Designing a minibinder against ribosomal protein bS16

The target was bS16, a protein of the small ribosomal subunit in bacteria, here from the Bacteroidota/Chlorobiota group. Its site combined a basic patch of loops and strands, a region of aromatic and nonpolar side chains bordered by polar ones, and one face of a helix toward the C-terminal end.

Target sequence: MVKLRLRRMGRKKAPIYKIVAADSRARRDGRFIEAVGQYDPNVHPAKLELVEDRAMYWLKAGALPTVTVKNLLSGKGIMLKLHLSKKGADDAKIAAEFSKWESMQESKLQKMHDKKLRRKEKKKKAAEKPAESTATTPAAEQPAAEEQSA

Starting binder, a helical design of 87 residues: DEEEIIEYYKRIIRMMIRIAKRMIKYLDQFLDEEEYEELKIQLQVIEEVFEEFEEEEDDEDEAEQLEDMIYMLKRLIRRFIKLIESQ

Folding the sequences together gives this model.
């Protein structure tokens, strides 16, 4: 049975992980059939490179990705493309559905961004209240007027 | 003894992973989705590599591989601490 799994490469203290198709009986650091991608966590943001057509080939052939590899592929929409391909969608249909998926990801990010802004504003107001609930500045130059409202 | 050192490293790694999971769960409320997912995947990679290490009998460089995992976990936890302190 073939798995898609991570294989540690690179130098000590600077690991790079290849995503490989390998026989499930092979050791984790042993032989593999081919590399289908690379994950580099040493850069910011972490870099994920995929040989998409080879990853798709192995997935269609029934290769099982590990949980981490599946999550990496899902973040790039590969699992969506696989699903559509197995349902018989042609390349145009897959491209259309992938574009919809990308748009939904952008919309989710915008909603979460707005939510974080409200949380930051709420956190900022809470910090101002416990600290003193004051715009301290003008009164602080002379004897601090602690009576300013929060 | 080297067997005792190896078991000690494994115990440290399990503890560090548990701590890192608690820290990233706390950080979820403060991080952008992209940064949270990036850090979550970095931890998942280390955890998966360690689990596969435990499932297979290694006869070469076991202590060195475990020390490398400890180094990577220290780096990640250090980053988590800085992120928590900046909140």
């Amino acid at each position: 049975m073939v798995k898609l799994r991570l294989r540690r490469m690179g130098r000590k203290k600077a690991p790079i992980y290849k995503i490989v198709a390998a026989d499930s009986r092979a050791r984790r650091d042993g032989r593999f059939i081919e590399a289908v991608g690379q994950y580099d966590p040493n850069v910011h943001p972490a870099k994920l490179e995929l040989v998409e057509d080879r990853a798709m080939y192995w997935l269609k052939a029934g290769a099982l990705p590990t949980v981490t590899v599946k999550n990496l592929l899902s973040g790039k929409g590969i699992m969506l493309k696989l699903h559509l391909s197995k349902k018989g969608a042609d390349d145009a249909k897959i491209a259309a559905e992938f574009s919809k998926w990308e748009s939904m990801q952008e919309s989710k990010l915008q909603k979460m961004h707005d939510k974080k802004l409200r949380r930051k504003e709420k956190k900022k107001k809470a910090a101002e209240k416990p600290a003193e609930s004051t715009a301290t500045t003008p009164a602080a130059e002379q004897p601090a007027a602690e009576e300013q409202s929060a | 003894d080297e067997e005792e050192i190896i078991e000690y490293y494994k115990r440290i790694i399990r503890m560090m992973i548990r701590i890192a999971k608690r820290m990233i769960k706390y950080l979820d409320q403060f991080l952008d989705e992209e940064e949270y997912e990036e850090l979550k995947i970095q931890l998942q990679v280390i955890e998966e590599v360690f689990e596969e290490f435990e499932e297979e009998e290694d006869d070469e460089d076991e202590a060195e591989q475990l020390e490398d995992m400890i180094y990577m976990l220290k780096r990640l936890i250090r980053r988590f601490i800085k992120l928590i302190e900046s909140q």

In the starting model, the binder's second helix lay across target Tyr17, Tyr39 and Leu72, and its acidic loop between helices 2 and 3 met target Arg27 and Arg28. Helix 3 ran past target Arg8, Lys13, Asn42 and His44.

All structures and changes in binding described here were computed, and none was checked by measurement. A script chose the substitutions and made each variant from the reference, meaning the best design up to that point.

Variant 1. Glu48Ala and Arg79Ala, made together, were expected to give a weaker binder than the starting design. In binder helix 2, Glu48 had hydrogen-bonded to target Thr66 and Thr68, including the backbone of Thr68, whereas alanine only rested against Thr68. In helix 3, Arg79 had hydrogen-bonded to target His44, and its replacement found no lasting partner. A methyl group can form none of these bonds, which probably explained the decline, although the cost could not be divided between the two substitutions. The starting design remained the reference.

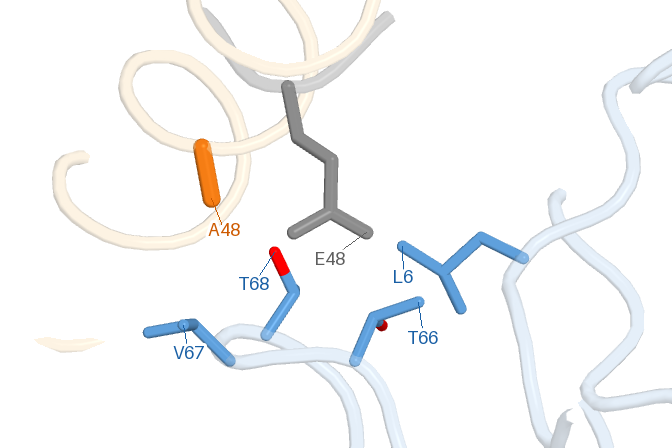
Glu48Ala beside target Leu6, Thr66, Val67 and Thr68, with the old side chain in gray, the new one in orange and target residues in blue. Only one of the repeated predictions is pictured each time, with dashes for its possible hydrogen bonds; the text follows the consensus of the predictions, so the two can differ.

Variant 2. Asp58Tyr left predicted binding about the same. Asp58, in the binder's acidic loop, had formed salt bridges with target Arg27 and Arg28, while the uncharged tyrosine only grazed Arg27. These bridges seemed dispensable, perhaps because the neighboring binder residue Glu56 also engaged the arginines. The substitution was not kept.

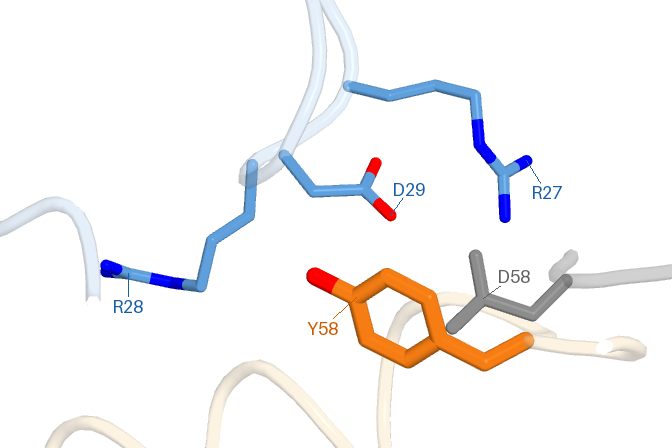
Asp58Tyr with target Arg27, Arg28 and Asp29.

Variant 3. The calculation disfavored the pair Gln42Glu and Asp68Thr. Gln42 in binder helix 2 had sat against target Pro41, and glutamate made only faint contact there and with Tyr39. Asp68 in helix 3 had formed a salt bridge with target Arg8 and a hydrogen bond to the backbone of Lys13. Threonine gave up both and leaned on target Lys12 and Pro15. Removing an acid from this basic patch was a plausible cause, despite a new bridge from binder Glu67 to target Lys12, but neither substitution was tested alone. Both were dropped.

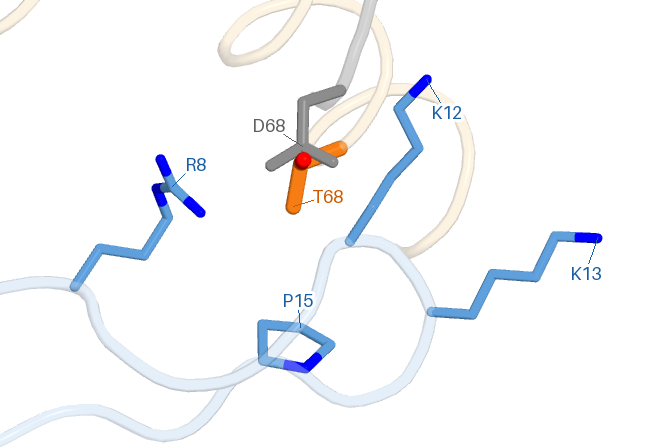
Asp68Thr with target Arg8, Lys12, Lys13 and Pro15.

Variant 4. Met15Arg was expected to make a stronger binder. The position lay in binder helix 1, and neither side chain made a persistent contact with the target. The only added contact was elsewhere, between binder Glu34 and target Leu109. Arginine may have acted indirectly on the binder's helices, but the contacts did not explain the gain. This variant became the reference.

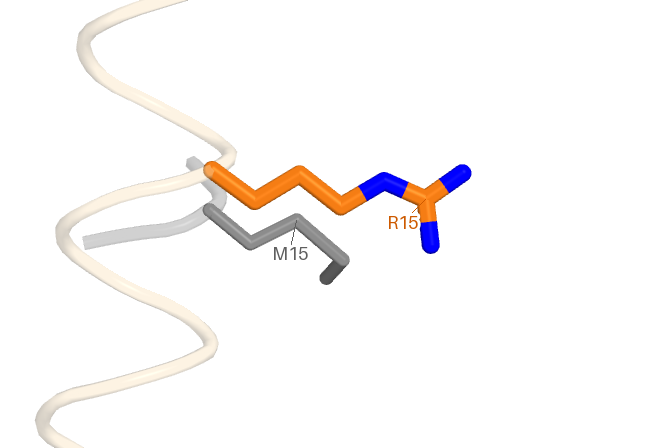
Met15Arg, with no target residue near enough to be drawn.

Variant 5. With Glu56Ile, the design was expected to bind more weakly. Glu56 in the binder loop had lain against target Arg27 and Arg28, formed salt bridges with both and hydrogen-bonded to the backbone of Arg28. Isoleucine merely brushed Arg28, and binder Asp58 also lost its bridge to Arg27. A carboxylate appeared well suited here even though target Asp29, of like charge, was close by. Glu56 was retained.

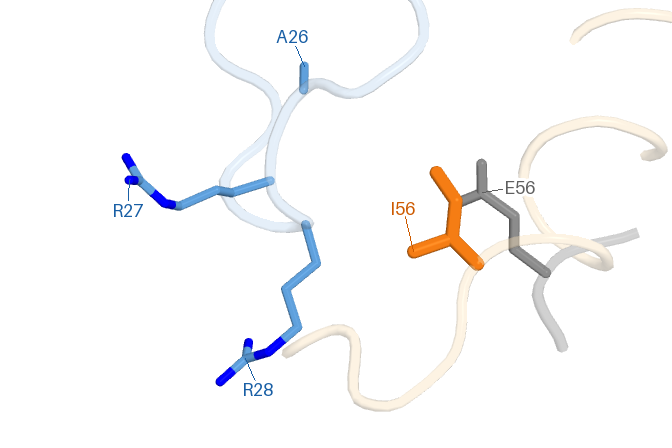
Glu56Ile with target Ala26, Arg27 and Arg28.

Variant 6. Gln44Thr was disfavored by the calculation. From binder helix 2, the glutamine amide had reached target Asn71 and formed a hydrogen bond. Threonine lost that bond and made only a marginal contact with target Thr68. It was probably too short to span the gap, so being polar was not enough. The reference was unchanged.

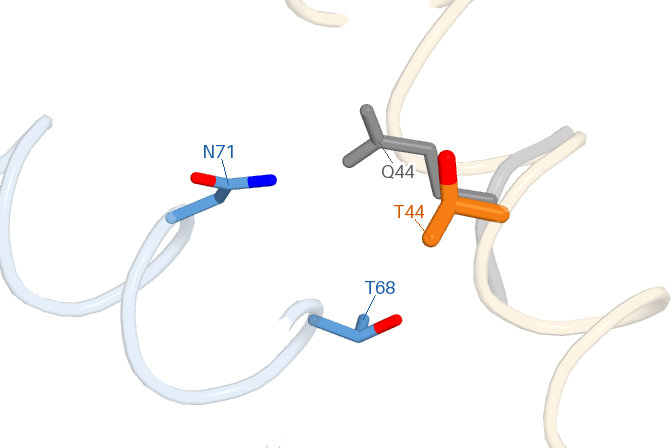
Gln44Thr with target Thr68 and Asn71.

Variant 7. The combination of Ile41Tyr and Tyr71Asp was expected to be a far weaker binder. In the reference, Ile41 of binder helix 2 had nestled against target Tyr39 and Leu72, and Tyr71 of helix 3 had lain against target Lys13. The variant could not be placed on the target reliably, so its contacts were unknown. A bulky tyrosine may have crowded the space that isoleucine filled, and aspartate would have offered Lys13 much less surface than an aromatic ring. Either or both could have been responsible, and neither was kept.

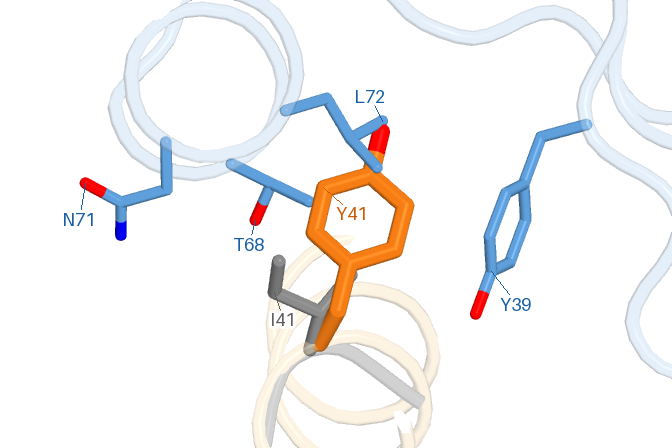
Ile41Tyr, with the variant laid onto the earlier design's pose, beside target Tyr39, Thr68, Asn71 and Leu72.

Variant 8. Gln29Tyr was neither favored nor disfavored by the calculation. Gln29 in binder helix 1 had made a hydrogen bond to target Arg119 through its backbone, and tyrosine instead rested against that arginine. One peripheral contact apparently replaced another of similar value. Gln29 stayed.

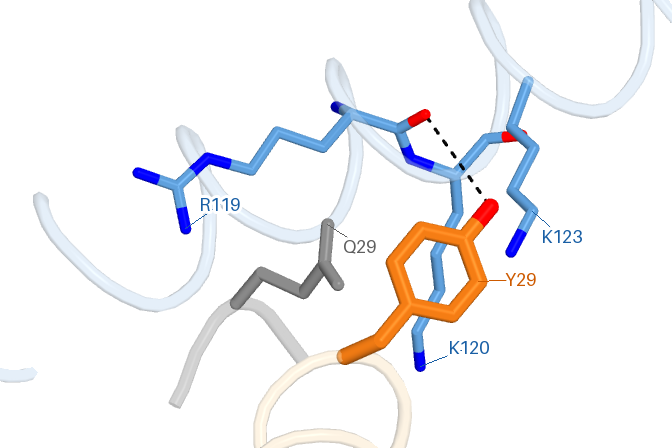
Gln29Tyr with target Arg119, Lys120 and Lys123.

Variant 9. Glu33Pro was favored by the calculation. In the reference, Glu33 at the beginning of binder helix 2 had formed a salt bridge with target Lys108. Proline sat against Leu109 and Met112 on the target helix, while binder Glu34 lost its contact with Leu109. The nonpolar ring probably suited these two hydrophobic side chains, and proline is often well accommodated in the first turn of a helix. The new reference carried Met15Arg and Glu33Pro.

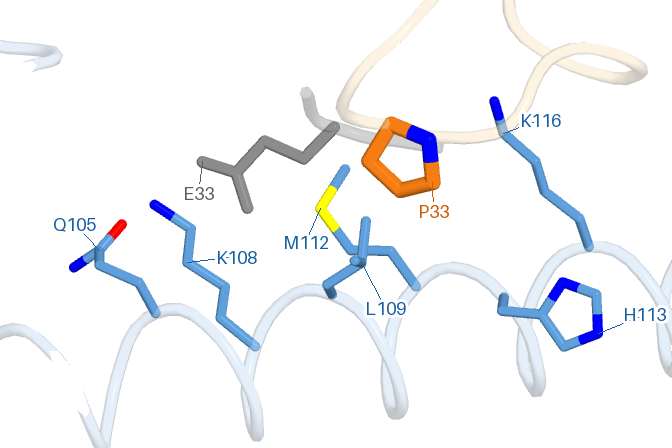
Glu33Pro with target Gln105, Lys108, Leu109, Met112, His113 and Lys116.

Variant 10. Arg79Ile gave a design expected to be a weaker binder. Arg79 in binder helix 3 had both lain against target His44 and hydrogen-bonded to it, whereas isoleucine had no stable contact with the target. Binder Glu56 also lost its bridge to target Arg27. As with alanine in variant 1, a shorter nonpolar side chain failed to engage the histidine, suggesting that reach and hydrogen bonding mattered here. Arg79 was retained.

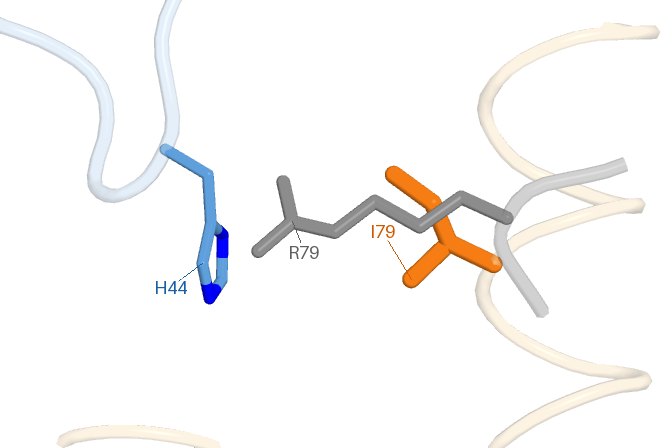
Arg79Ile with target His44.

Variant 11. Met23Lys made no clear difference to expected binding. Neither residue at this position in binder helix 1 held a contact with the target, although the backbone hydrogen bond from binder Leu31 to target Lys116 disappeared. Adding positive charge to helix 1 therefore did not always repeat the predicted gain of Met15Arg. The variant was set aside.

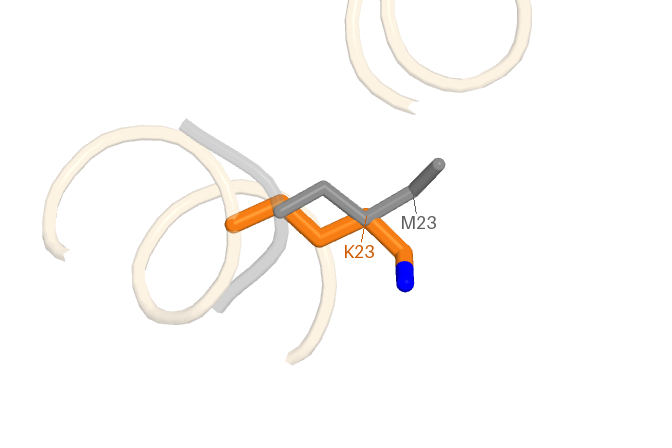
Met23Lys, with no target residue within drawing range.

Variant 12. The calculation disfavored Glu52Ser. Glu52 in binder helix 2 had only skimmed target Leu6, Arg28 and Thr66. Serine made contact with Arg28, but the binder moved on the target and lost three polar links: binder Glu56 to target Arg27, Gln65 to Arg28, and Arg75 to Asn42. A new backbone hydrogen bond from binder Gln44 to target Thr68 apparently did not compensate. Glutamate may have helped to position the binder beside the basic patch despite its light contacts, and it was kept.

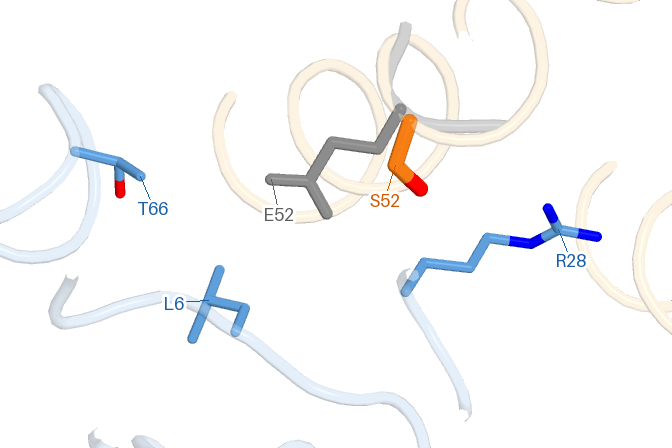
Glu52Ser with target Leu6, Arg28 and Thr66.

Variant 13. Leu31Phe was expected to bind about as well as the reference. Leu31, in the loop before binder helix 2, had hydrogen-bonded through its backbone to target Lys116. Phenylalanine lay against target Arg119, and the binder settled in a different position. Binder Asp32 and Glu35 gained salt bridges to target Lys115 and Arg119, respectively, while Pro33 left target Leu109 and Met112, and Ile41 left Tyr39. The gains and losses seemed to cancel, and the substitution was not adopted.

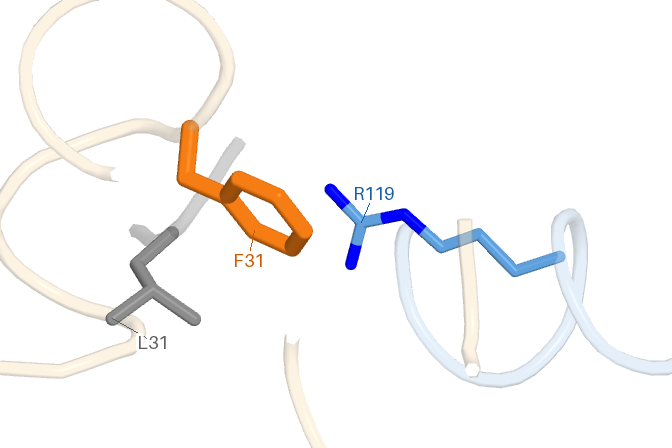
Leu31Phe beside target Arg119, with the old binder laid onto the new pose.

Variant 14. Glu38Asp together with Val45Ala produced what was expected to be a stronger binder. Both shortened side chains in binder helix 2. Asp38 kept the contact with target Pro45 and the hydrogen bond to the backbone of Ala46, though it no longer rested against Ala46. Val45 had touched target Leu6, Tyr17 and Tyr39, while alanine touched only Tyr17. Elsewhere, binder Glu34 gained contact with target Leu109 and Gln44 with Thr68, and Asp68 lost its bond to the Lys13 backbone. Smaller side chains may have let the helix seat more comfortably, but neither substitution could be credited alone. Both entered the reference.

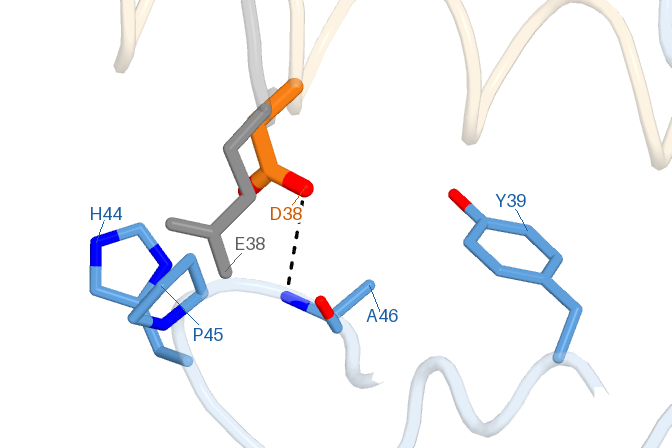
Glu38Asp with target Tyr39, His44, Pro45 and Ala46.

Variant 15. Gln29Glu left the expected binding strength essentially unchanged. In this reference, Gln29 of binder helix 1 made only a glancing contact with target Lys116. Glutamate formed a salt bridge with target Lys123, and binder Pro33 traded target Leu109 for His113. Along with the tyrosine result, this suggested that position 29 tolerated quite different side chains without gaining from them. The reference stood.

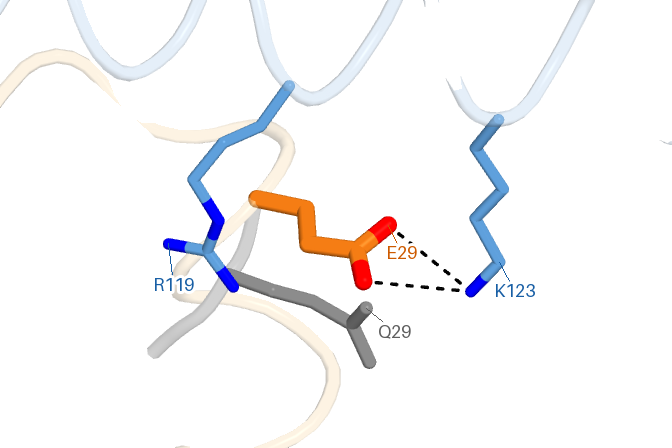
Gln29Glu with target Arg119 and Lys123.

Variant 16. Glu57Leu was disfavored by the calculation. Glu57 in the binder loop had hydrogen-bonded to target Arg27 through its backbone, and leucine kept no regular contact. The binder moved, losing the bond from Leu31 to target Lys116 and the contacts of Pro33 with Leu109 and Met112, while gaining the same two salt bridges as in variant 13. Since the lost bond at position 57 involved the backbone, the side chain's role was probably indirect, through loop shape or charge. Glu57 was retained.

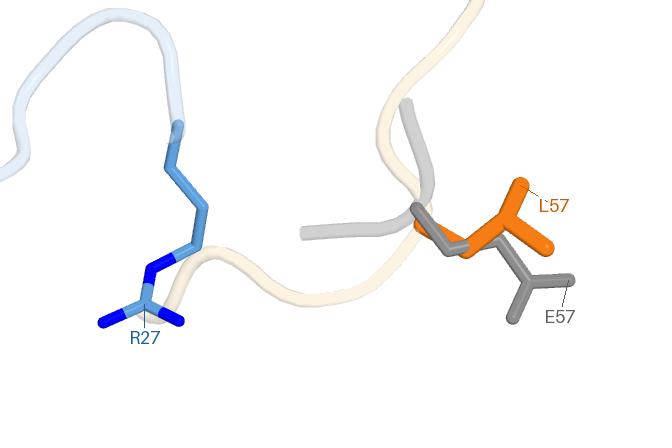
Glu57Leu with target Arg27.

The best design overall was variant 14, carrying Met15Arg, Glu33Pro, Glu38Asp and Val45Ala. It was expected to be a far stronger binder than the starting design, and its interface was predicted with confidence.

Final sequence: DEEEIIEYYKRIIRRMIRIAKRMIKYLDQFLDPEEYEDLKIQLQAIEEVFEEFEEEEDDEDEAEQLEDMIYMLKRLIRRFIKLIESQ

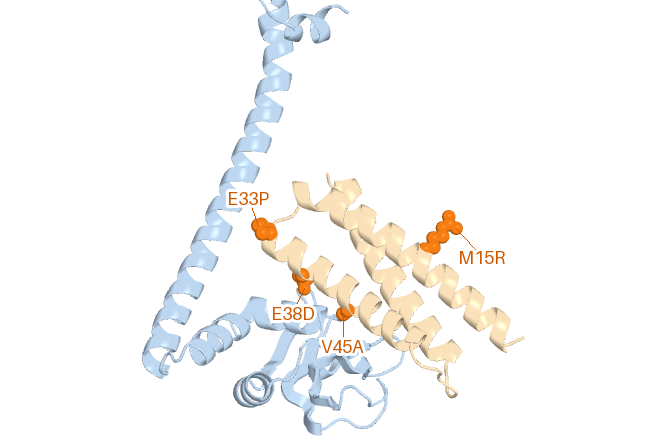
The final complex, with the target in pale blue, the binder in pale orange and side chains that differ from the start as orange spheres.

Against this target, the predictions favored an acidic binder surface facing target Arg27 and Arg28. Binder Glu56 supplied direct salt bridges, Glu52 and Glu57 seemed to support the binding position, and Asp58 was replaceable. Long polar side chains were preferred at binder position 44, where glutamine reached target Asn71, and at 79, where arginine reached His44. Binder Glu48 against target Thr66 and Thr68, and Asp68 against Arg8, also looked worth keeping, though each was changed only as part of a pair.

Along helix 2, the calculation favored proline at binder position 33 against target Leu109 and Met112, and the smaller Asp38 and Ala45 in combination. Binder Ile41 against target Tyr39 and Leu72, and Tyr71 against Lys13, were best left in place, since replacing both was strongly disfavored. Arg15 was favored for reasons the contacts did not reveal. The predictions argued against hydrophobic replacements at binder positions 56, 57 and 79 and against shortening positions 44 and 52, and they showed no net benefit from new peripheral contacts with target Arg119 or Lys123.